Editing a minibinder against a MOSC domain-containing protein

The target is a MOSC domain-containing protein from Actinomycetota.

Target sequence: MAYLLKIWTKSGRKNHMDSHESIESITGKGLAGCVGGKSKNRQITVLSLKAWSEAQEEIGQQLGPVNRRANFLVDDIDLANSKGKILLVGDLKIEITGETKPCAQMDKLHQGLREALKPHWRGGVTGKILNSCCVTVGDQVNIFD

Starting binder, the first reference: QRLSPDEERIATYYRMIIINRRRARETSNRSLRRFYYAVIQEFLERMLEKLEEAASSSDEDDN

Predicted starting complex, target first:
């Protein structure tokens, strides 16, 4: 039911998000070629399209989910309160380490967006990359204990 | 019937188009509906690209 809809990485060039059809993961580090954080607990971020869209509806906006700057966009999966669970994306195993807490930068996009992203982990989840493999847009997504 | 990796990918893109079209029709959220149609367009482009690649390979066999 749930599928990988988008793969995004920060290229480092003017803070643009690059879109990919497929990408390789690197155990313990993140996605190949991703610029940015090296935290062991935030090697990847995952956003739910439904959760993002609920926040947009509450503030009367239609901002695209690319503005969250997450790595993976998924749909039809509940990411709330999922710390410690395994998110399987194709063959990729991600240990969910917590919510991606929204910060003041969201309010710079639109006043009230930060607060709209707080309920039910609408801002997405952080995770650890548990194995090296290739993932492709359209891969099935599952969540396990 | 066994599908090749490219045929399986084409089938996946087709299924994604069907699923996202259904979701687009079911939602009352205008922003979400617009995003589903954008996703459909992207999968359609990827599916067509794979079909064109398959046709080029088949042309080599036909002659």
């Amino acid at each position: 039911m749930a599928y990988l809809l988008k793969i995004w990485t920060k290229s480092g060039r003017k803070n643009h998000m690059d879109s990919h059809e497929s990408i390789e993961s690197i155990t313990g580090k993140g996605l190949a070629g991703c610029v940015g954080g090296k935290s062991k607990n935030r090697q990847i971020t995952v956003l739910s399209l439904k959760a993002w869209s609920e926040a947009q509806e509450e503030i009367g906006q239609q901002l695209g989910p690319v503005n969250r700057r997450a790595n993976f966009l998924v749909d039809d999966i509940d990411l709330a309160n999922s710390k410690g669970k395994i998110l399987l994306v194709g063959d990729l195993k991600i240990e969910i380490t917590g919510e991606t807490k929204p910060c003041a930068q969201m309010d710079k996009l639109h006043q009230g967006l930060r607060e709209a992203l707080k309920p039910h982990w609408r801002g997405g989840v952080t995770g650890k990359i548990l194995n090296s493999c290739c993932v492709t847009v359209g891969d099935q997504v599952n969540i396990f204990d | 019937q066994r599908l090749s990796p490219d045929e399986e990918r084409i089938a996946t893109y087709y299924r994604m188009i069907i699923i996202n079209r259904r979701r687009a029709r079911e939602t009352s959220n205008r922003s979400l509906r617009r995003f589903y149609y954008a996703v459909i367009q992207e999968f359609l482009e990827r599916m067509l690209e794979k079909l064109e690649e398959a046709a080029s390979s088949s042309d080599e066999d036909d002659n």

All structures and binding outcomes here are computed predictions, not measurements.

Does the binder edit p.Ser31Asp improve binding to the target?

Result: No, predicted binding is worse. Ser31, in the binder's second helix, rests against target Gln62, while the mutant cannot be placed reliably. An acidic side chain may be unwelcome near target Glu57.

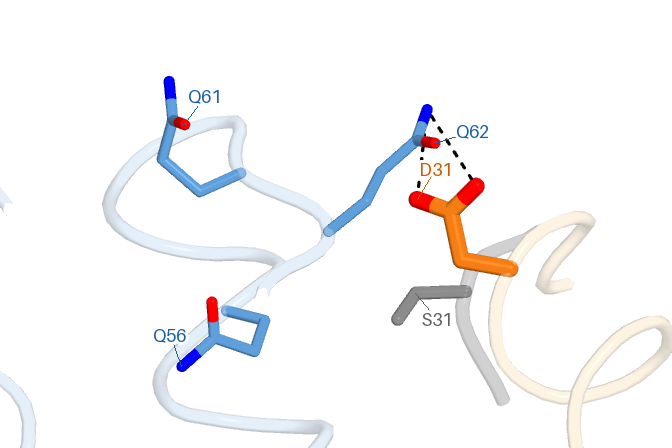
The p.Ser31Asp edit, with the old side chain in gray, the new one in orange, and target Gln56, Gln61 and Gln62 in blue. In every panel, a dashed line is a polar contact in that particular model; a bond that most other predictions lack is treated as absent in the text.

How does p.Ile19His affect the thermodynamic favorability of binding?

Result: It is predicted to go up, and this mutant becomes the reference. In the binder's first helix, His19 keeps isoleucine's contact with target Tyr3 and adds a hydrogen bond to target Asp75. A polar ring plausibly suits both neighbors. Elsewhere, binder Arg9 gains a salt bridge with target Glu21.

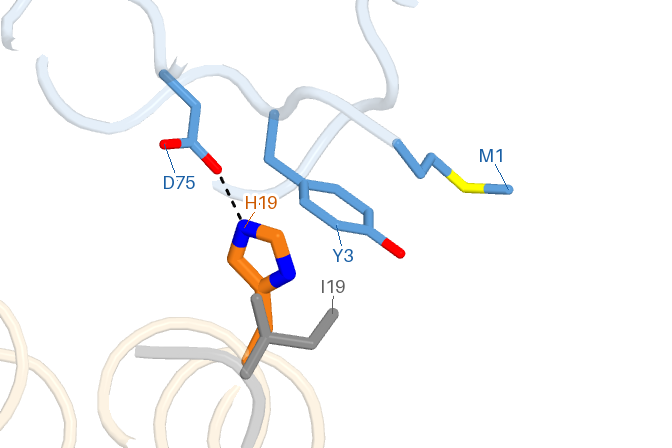
The p.Ile19His edit beside target Met1, Tyr3 and Asp75.

Does combining p.Met16Gln, p.His19Phe and p.Leu32Asp damage binding?

Result: It does; predicted binding suffers greatly. In the reference, binder Met16 touches target Tyr3 and Gly138, binder His19 bonds to target Asp75, and binder Leu32 meets target Leu49, Lys50 and Ser53. The mutant has no dependable bound structure. Lost hydrophobic packing and a lost hydrogen bond are both possible causes.

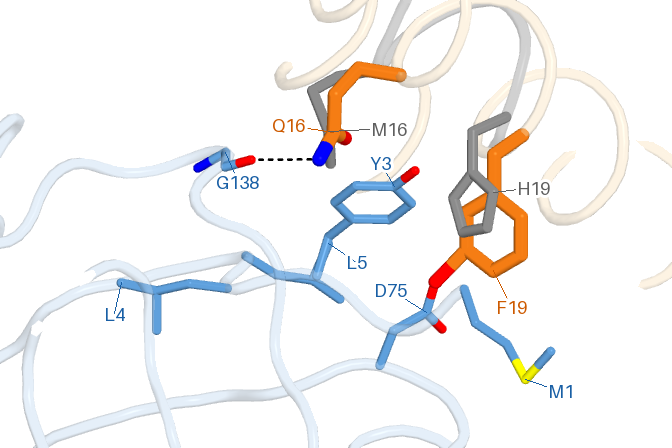
The p.Met16Gln and p.His19Phe edits near target Tyr3, Asp75 and Gly138.

Does the p.Ser31Val mutant retain, exceed or fall short of the reference's binding?

Result: It exceeds it in the prediction and becomes the reference. Binder Ser31, which by now hydrogen-bonds to target Glu57 and the Gln61 backbone, gives way to a valine nestled among target Ser53, Gln56, Glu57 and Gln62. Broader packing appears to outweigh those bonds, even on this polar surface.

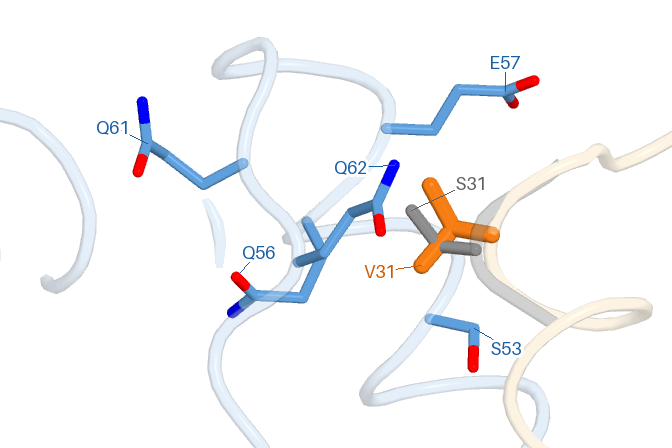
The p.Ser31Val edit among target Ser53, Gln56, Glu57 and Gln62.

Can you tell whether binding gets worse or better with p.Arg23Pro?

Result: Far worse, according to the prediction. Binder Arg23 forms a salt bridge with target Asp76 and a hydrogen bond to the backbone of target Met1. Proline makes no lasting contact and, lacking a backbone amide hydrogen, probably disturbs the first helix too.

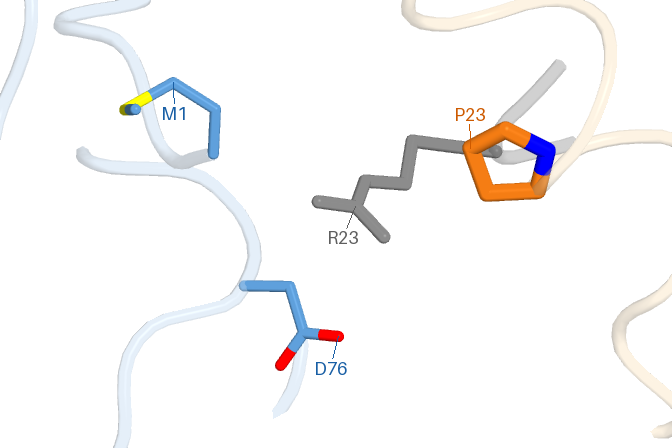
The p.Arg23Pro edit with target Met1 and Asp76.

Does p.Tyr36Asp improve binding?

Result: No, it makes modelled binding worse. Tyr36, in the binder's second helix, lies against target Leu49 and Asp75. Aspartate gives up that packing and puts a negative charge near target Asp75, so repulsion probably adds to the cost.

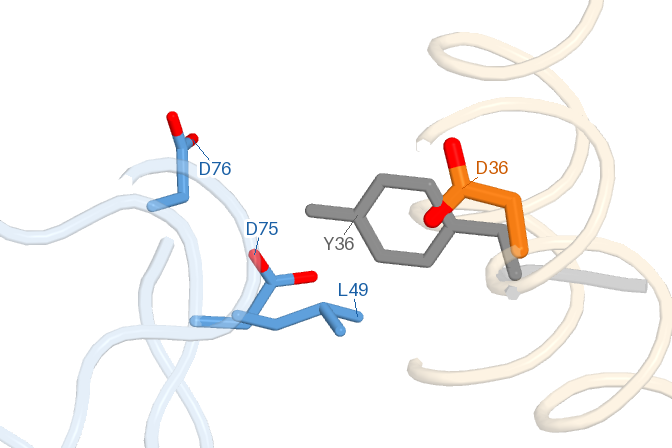
The p.Tyr36Asp edit beside target Leu49, Asp75 and Asp76.

How is the favorability of binding affected by p.Glu42Trp?

Result: It is predicted to drop sharply. Glu42, in the binder's second helix, forms a salt bridge with target Lys6, which bulky, neutral tryptophan cannot replace. That is a likely cause, though the mutant's placement is too uncertain to confirm it.

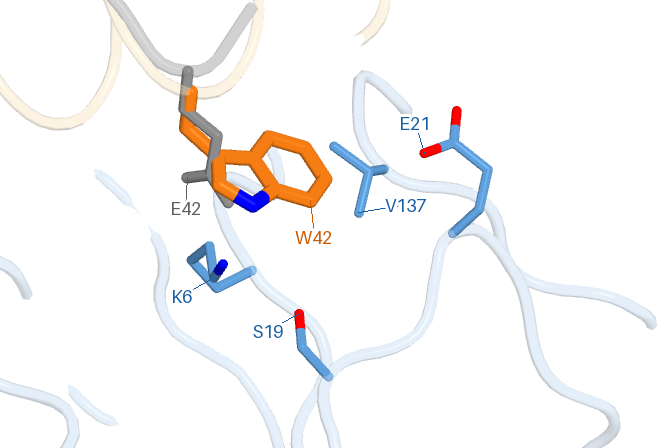
The p.Glu42Trp mutant laid onto the reference's pose, with target Lys6, Ser19, Glu21 and Val137.

Does p.Met16Ile damage binding?

Result: It does; computed binding suffers. Both side chains touch target Tyr3 and Gly138, but binder His19 loses its hydrogen bond to target Asp75, and binder Arg9 its salt bridge with target Glu21. Isoleucine branches close to the backbone and may shift how the first helix sits.

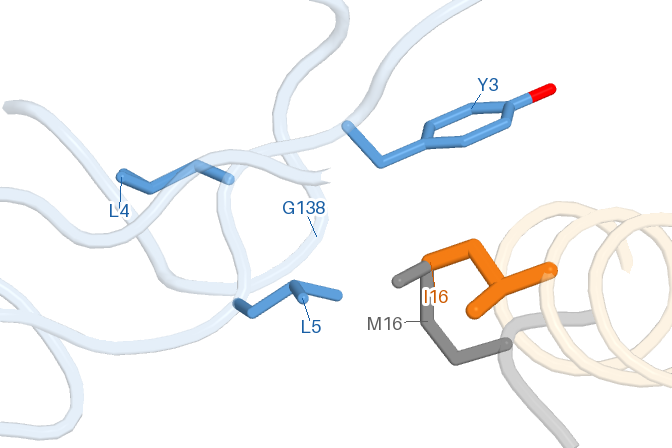
The p.Met16Ile edit near target Tyr3, Leu5 and Gly138.

Does the p.Val39Leu mutant match, exceed or fall short of the reference?

Result: Its predicted binding exceeds the reference's, and the edit is carried forward. Val39, in the binder's second helix, only grazes target Leu5, whereas leucine settles against target Leu5 and Lys6. The longer hydrophobic side chain seems to close a gap.

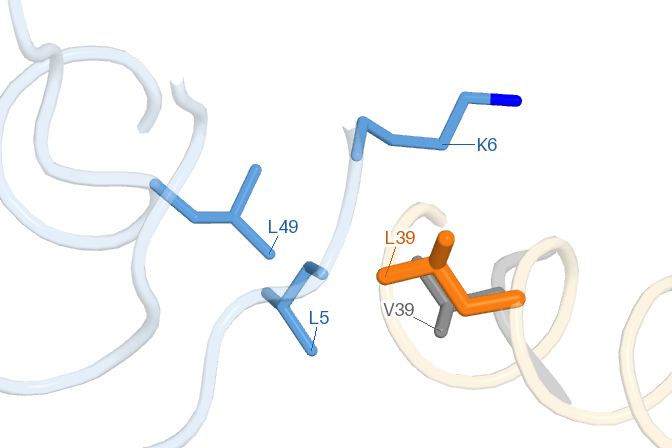
The p.Val39Leu edit with target Leu5, Lys6 and Leu49.

Is binding worse or better with p.Arg9Leu, p.Asn29Lys and p.Phe35Asn together?

Result: It is expected to be worse. The binder loses Arg9's salt bridge with target Glu21 and the hydrogen bond from its loop residue Asn29 to target Glu57. Binder Asn35 still touches target Leu49 and bonds to Ser53, but gives up phenylalanine's contacts with target Gln62, Gly64 and Pro65. No single edit can be blamed.

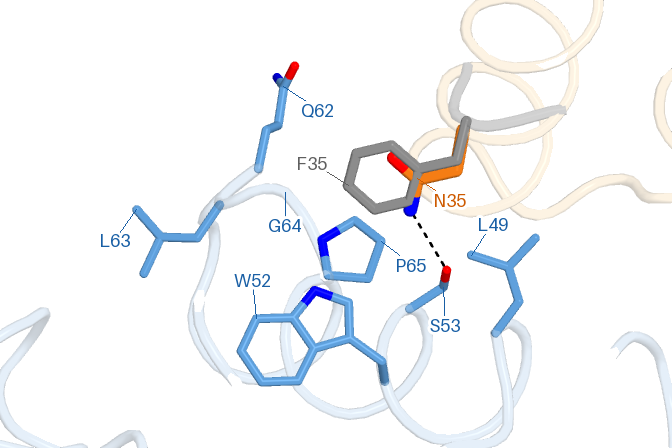
The p.Phe35Asn edit among target Leu49, Ser53, Gln62 and Pro65.

Does p.Tyr36Trp improve binding?

Result: No, it is predicted to be roughly neutral, so the reference stands. Binder Trp36 keeps tyrosine's contacts with target Leu49 and Asp75 and also reaches target Leu5. The site apparently accepts a larger ring without rewarding it.

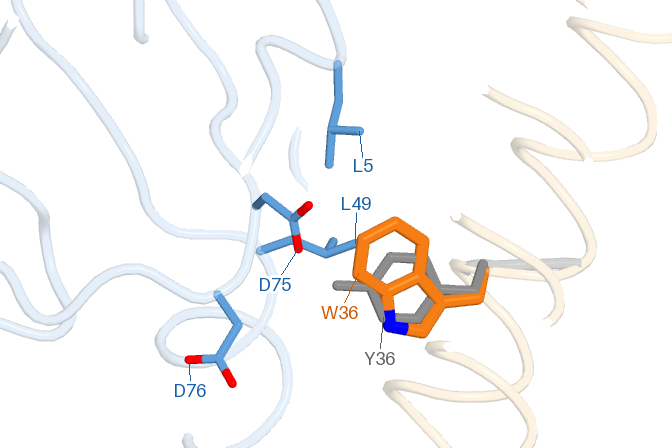
The p.Tyr36Trp edit beside target Leu5, Leu49 and Asp75.

What happens to the favorability of binding with p.Asn29Ser?

Result: It is essentially unaffected in the model, and the edit is not kept. Binder Ser29, like asparagine, hydrogen-bonds to target Glu57, which may explain why the swap matters little.

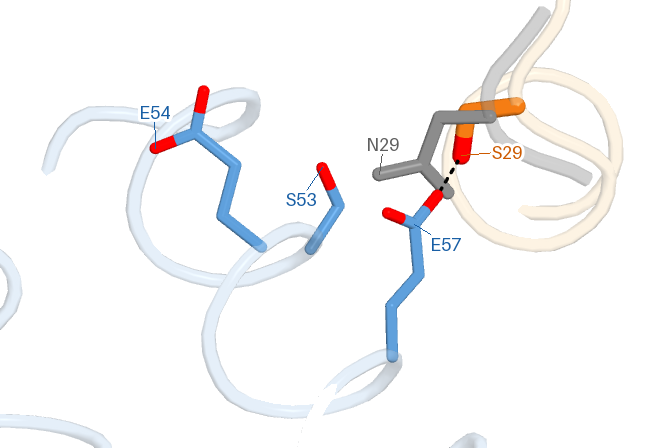
The p.Asn29Ser edit near target Ser53, Glu54 and Glu57.

Do p.Ser28His, p.Tyr36Phe and p.Leu39Trp together damage binding?

Result: They do; predicted binding suffers. Binder position 28 only brushes target Glu57 either way, and binder Phe36 keeps tyrosine's packing partners. Binder Trp39 extends beyond target Leu5 and Lys6 to Leu49, Pro65 and Leu73, while binder Arg23 loses its bond to target Met1. Added bulk may displace the binder, but the edits' effects cannot be separated.

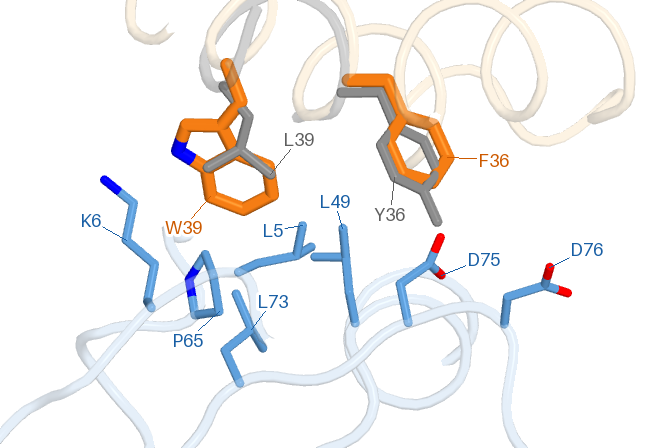
The p.Leu39Trp and p.Tyr36Phe edits with target Leu5, Lys6, Leu49 and Asp75.

Does the p.Phe35Pro mutant retain, exceed or fall short of the reference's binding?

Result: It is predicted to fall far short. Binder Phe35 covers target Leu49, Gln62, Gly64 and Pro65; proline reaches only Leu49. Binder Asn29 and Val31 also lose some packing, suggesting that proline distorts the second helix.

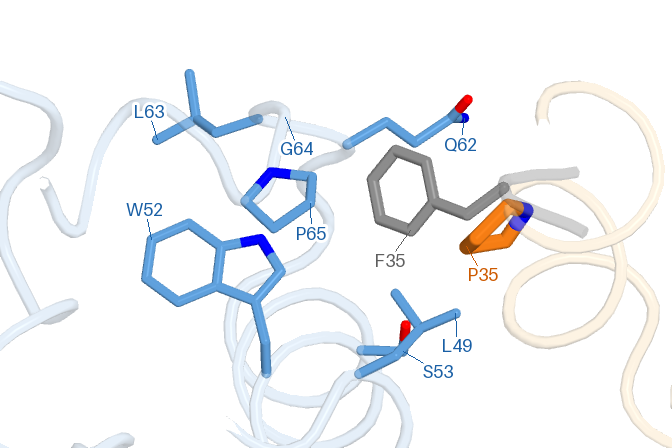
The p.Phe35Pro edit among target Leu49, Gln62, Gly64 and Pro65.

Can you tell whether p.Arg46Ala makes binding worse or better?

Result: Most likely neither, by the prediction, and the reference stays. Neither side chain at binder position 46 holds a persistent contact with the target, so there seems to be little to lose.

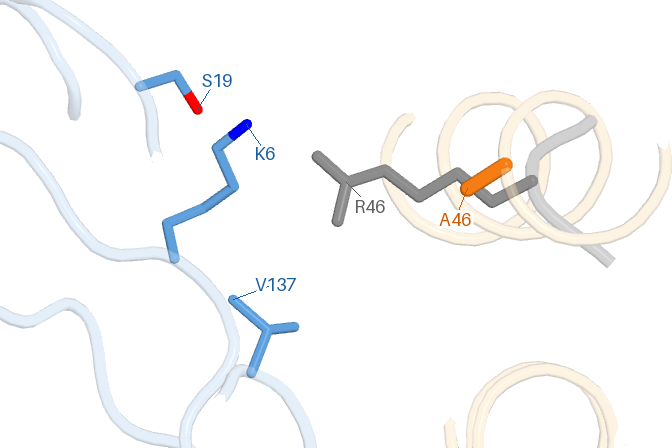
The p.Arg46Ala edit with target Lys6, Ser19 and Val137.

Does p.Leu32Tyr improve binding?

Result: No, modelled binding is worse. Both side chains at binder position 32 lie against target Leu49, Lys50 and Ser53, so the contacts do not explain the decline.

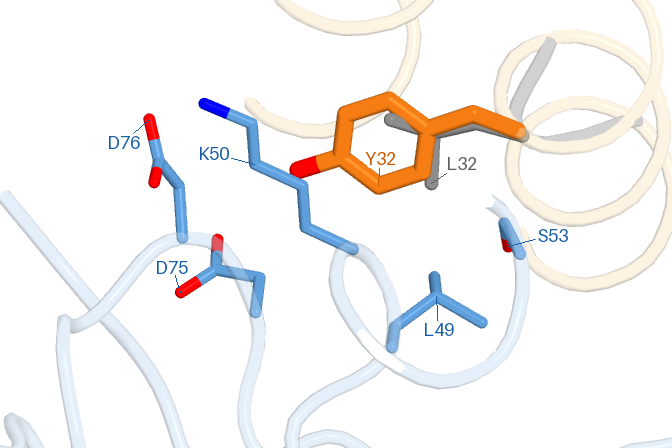
The p.Leu32Tyr edit beside target Leu49, Lys50 and Ser53.

How do the combined binder edits p.Arg9Met, p.Arg30Tyr and p.Lys50His affect the favorability of binding?

Result: It is predicted to go up, and all three enter the reference. Binder Met9 trades arginine's salt bridge with target Glu21 for packing against Glu21 and Thr136. Binder Tyr30 rests on target Glu57 and Gln62, where arginine hardly reaches Glu57. Binder His50 touches and hydrogen-bonds to target Glu21, whereas lysine has no stable partner. Fuller contact at both ends of the interface may explain the gain, but each edit's share is unknown.

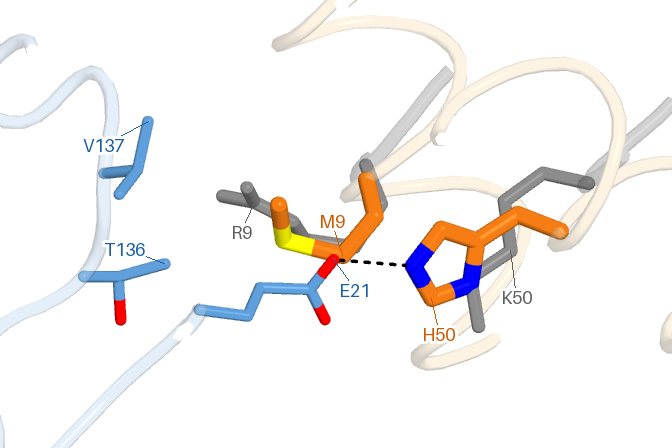
The p.Arg9Met and p.Lys50His edits near target Glu21, Thr136 and Val137.

Does p.Phe35Glu damage binding?

Result: It doesn't; predicted binding is stable, and the reference is unchanged. Binder Glu35 keeps contact with target Leu49 and Pro65 but loses Gln62, Leu63 and Gly64. A new salt bridge between binder Arg46 and target Glu21 may compensate. The ring appears dispensable, which supports backbone distortion as proline's problem here.

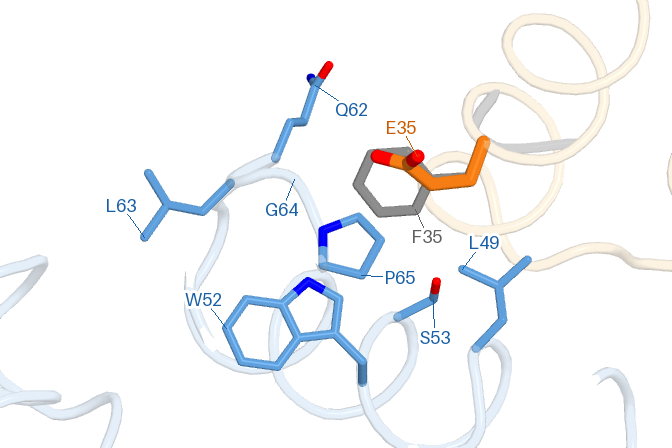
The p.Phe35Glu edit among target Leu49, Gln62 and Pro65.

Does the p.Asn29Glu mutant retain, exceed or fall short of the reference's binding?

Result: It is predicted to retain it, and the edit is not adopted. Binder Glu29 exchanges the hydrogen bond to target Glu57 for a salt bridge with target Lys50, but sits near the like charge of target Glu54. These effects may cancel.

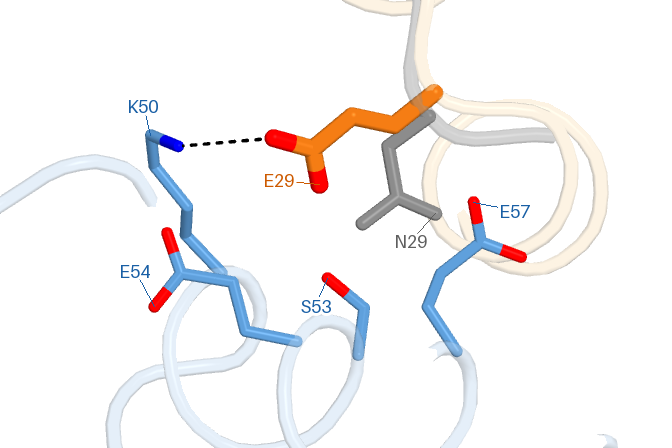
The p.Asn29Glu edit with target Lys50, Glu54 and Glu57.

The best design overall carries p.Arg9Met, p.Ile19His, p.Arg30Tyr, p.Ser31Val, p.Val39Leu and p.Lys50His. Its interface is modelled with confidence, and its predicted binding is far better than the starting binder's.

Final sequence: QRLSPDEEMIATYYRMIIHNRRRARETSNYVLRRFYYALIQEFLERMLEHLEEAASSSDEDDN

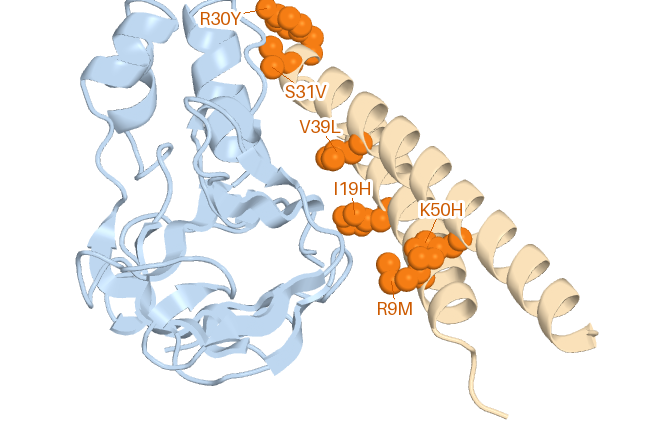
The final complex, with the target in pale blue, the binder in pale orange and side chains that differ from the start as orange spheres.

The predictions favor a binder with a well-fitted hydrophobic center: Met16 against target Tyr3 and Gly138, Leu32 and a tyrosine or tryptophan at position 36 against target Leu49, and Leu39 against target Leu5 and Lys6. At binder position 31, they favor valine packed beside target Gln56 and Glu57.

Around that center, they favor partners for the target's charges: binder His19 and Arg23 for target Asp75 and Asp76, and binder Glu42 for target Lys6. Binder Met9, Tyr30 and His50 help as a set, while positions 29, 35 and 46 tolerate some change.

They disfavor proline at binder positions 23 and 35, aspartate at 31 or 36 near the target's acidic residues, isoleucine at 16, tyrosine at 32 and tryptophan at 42.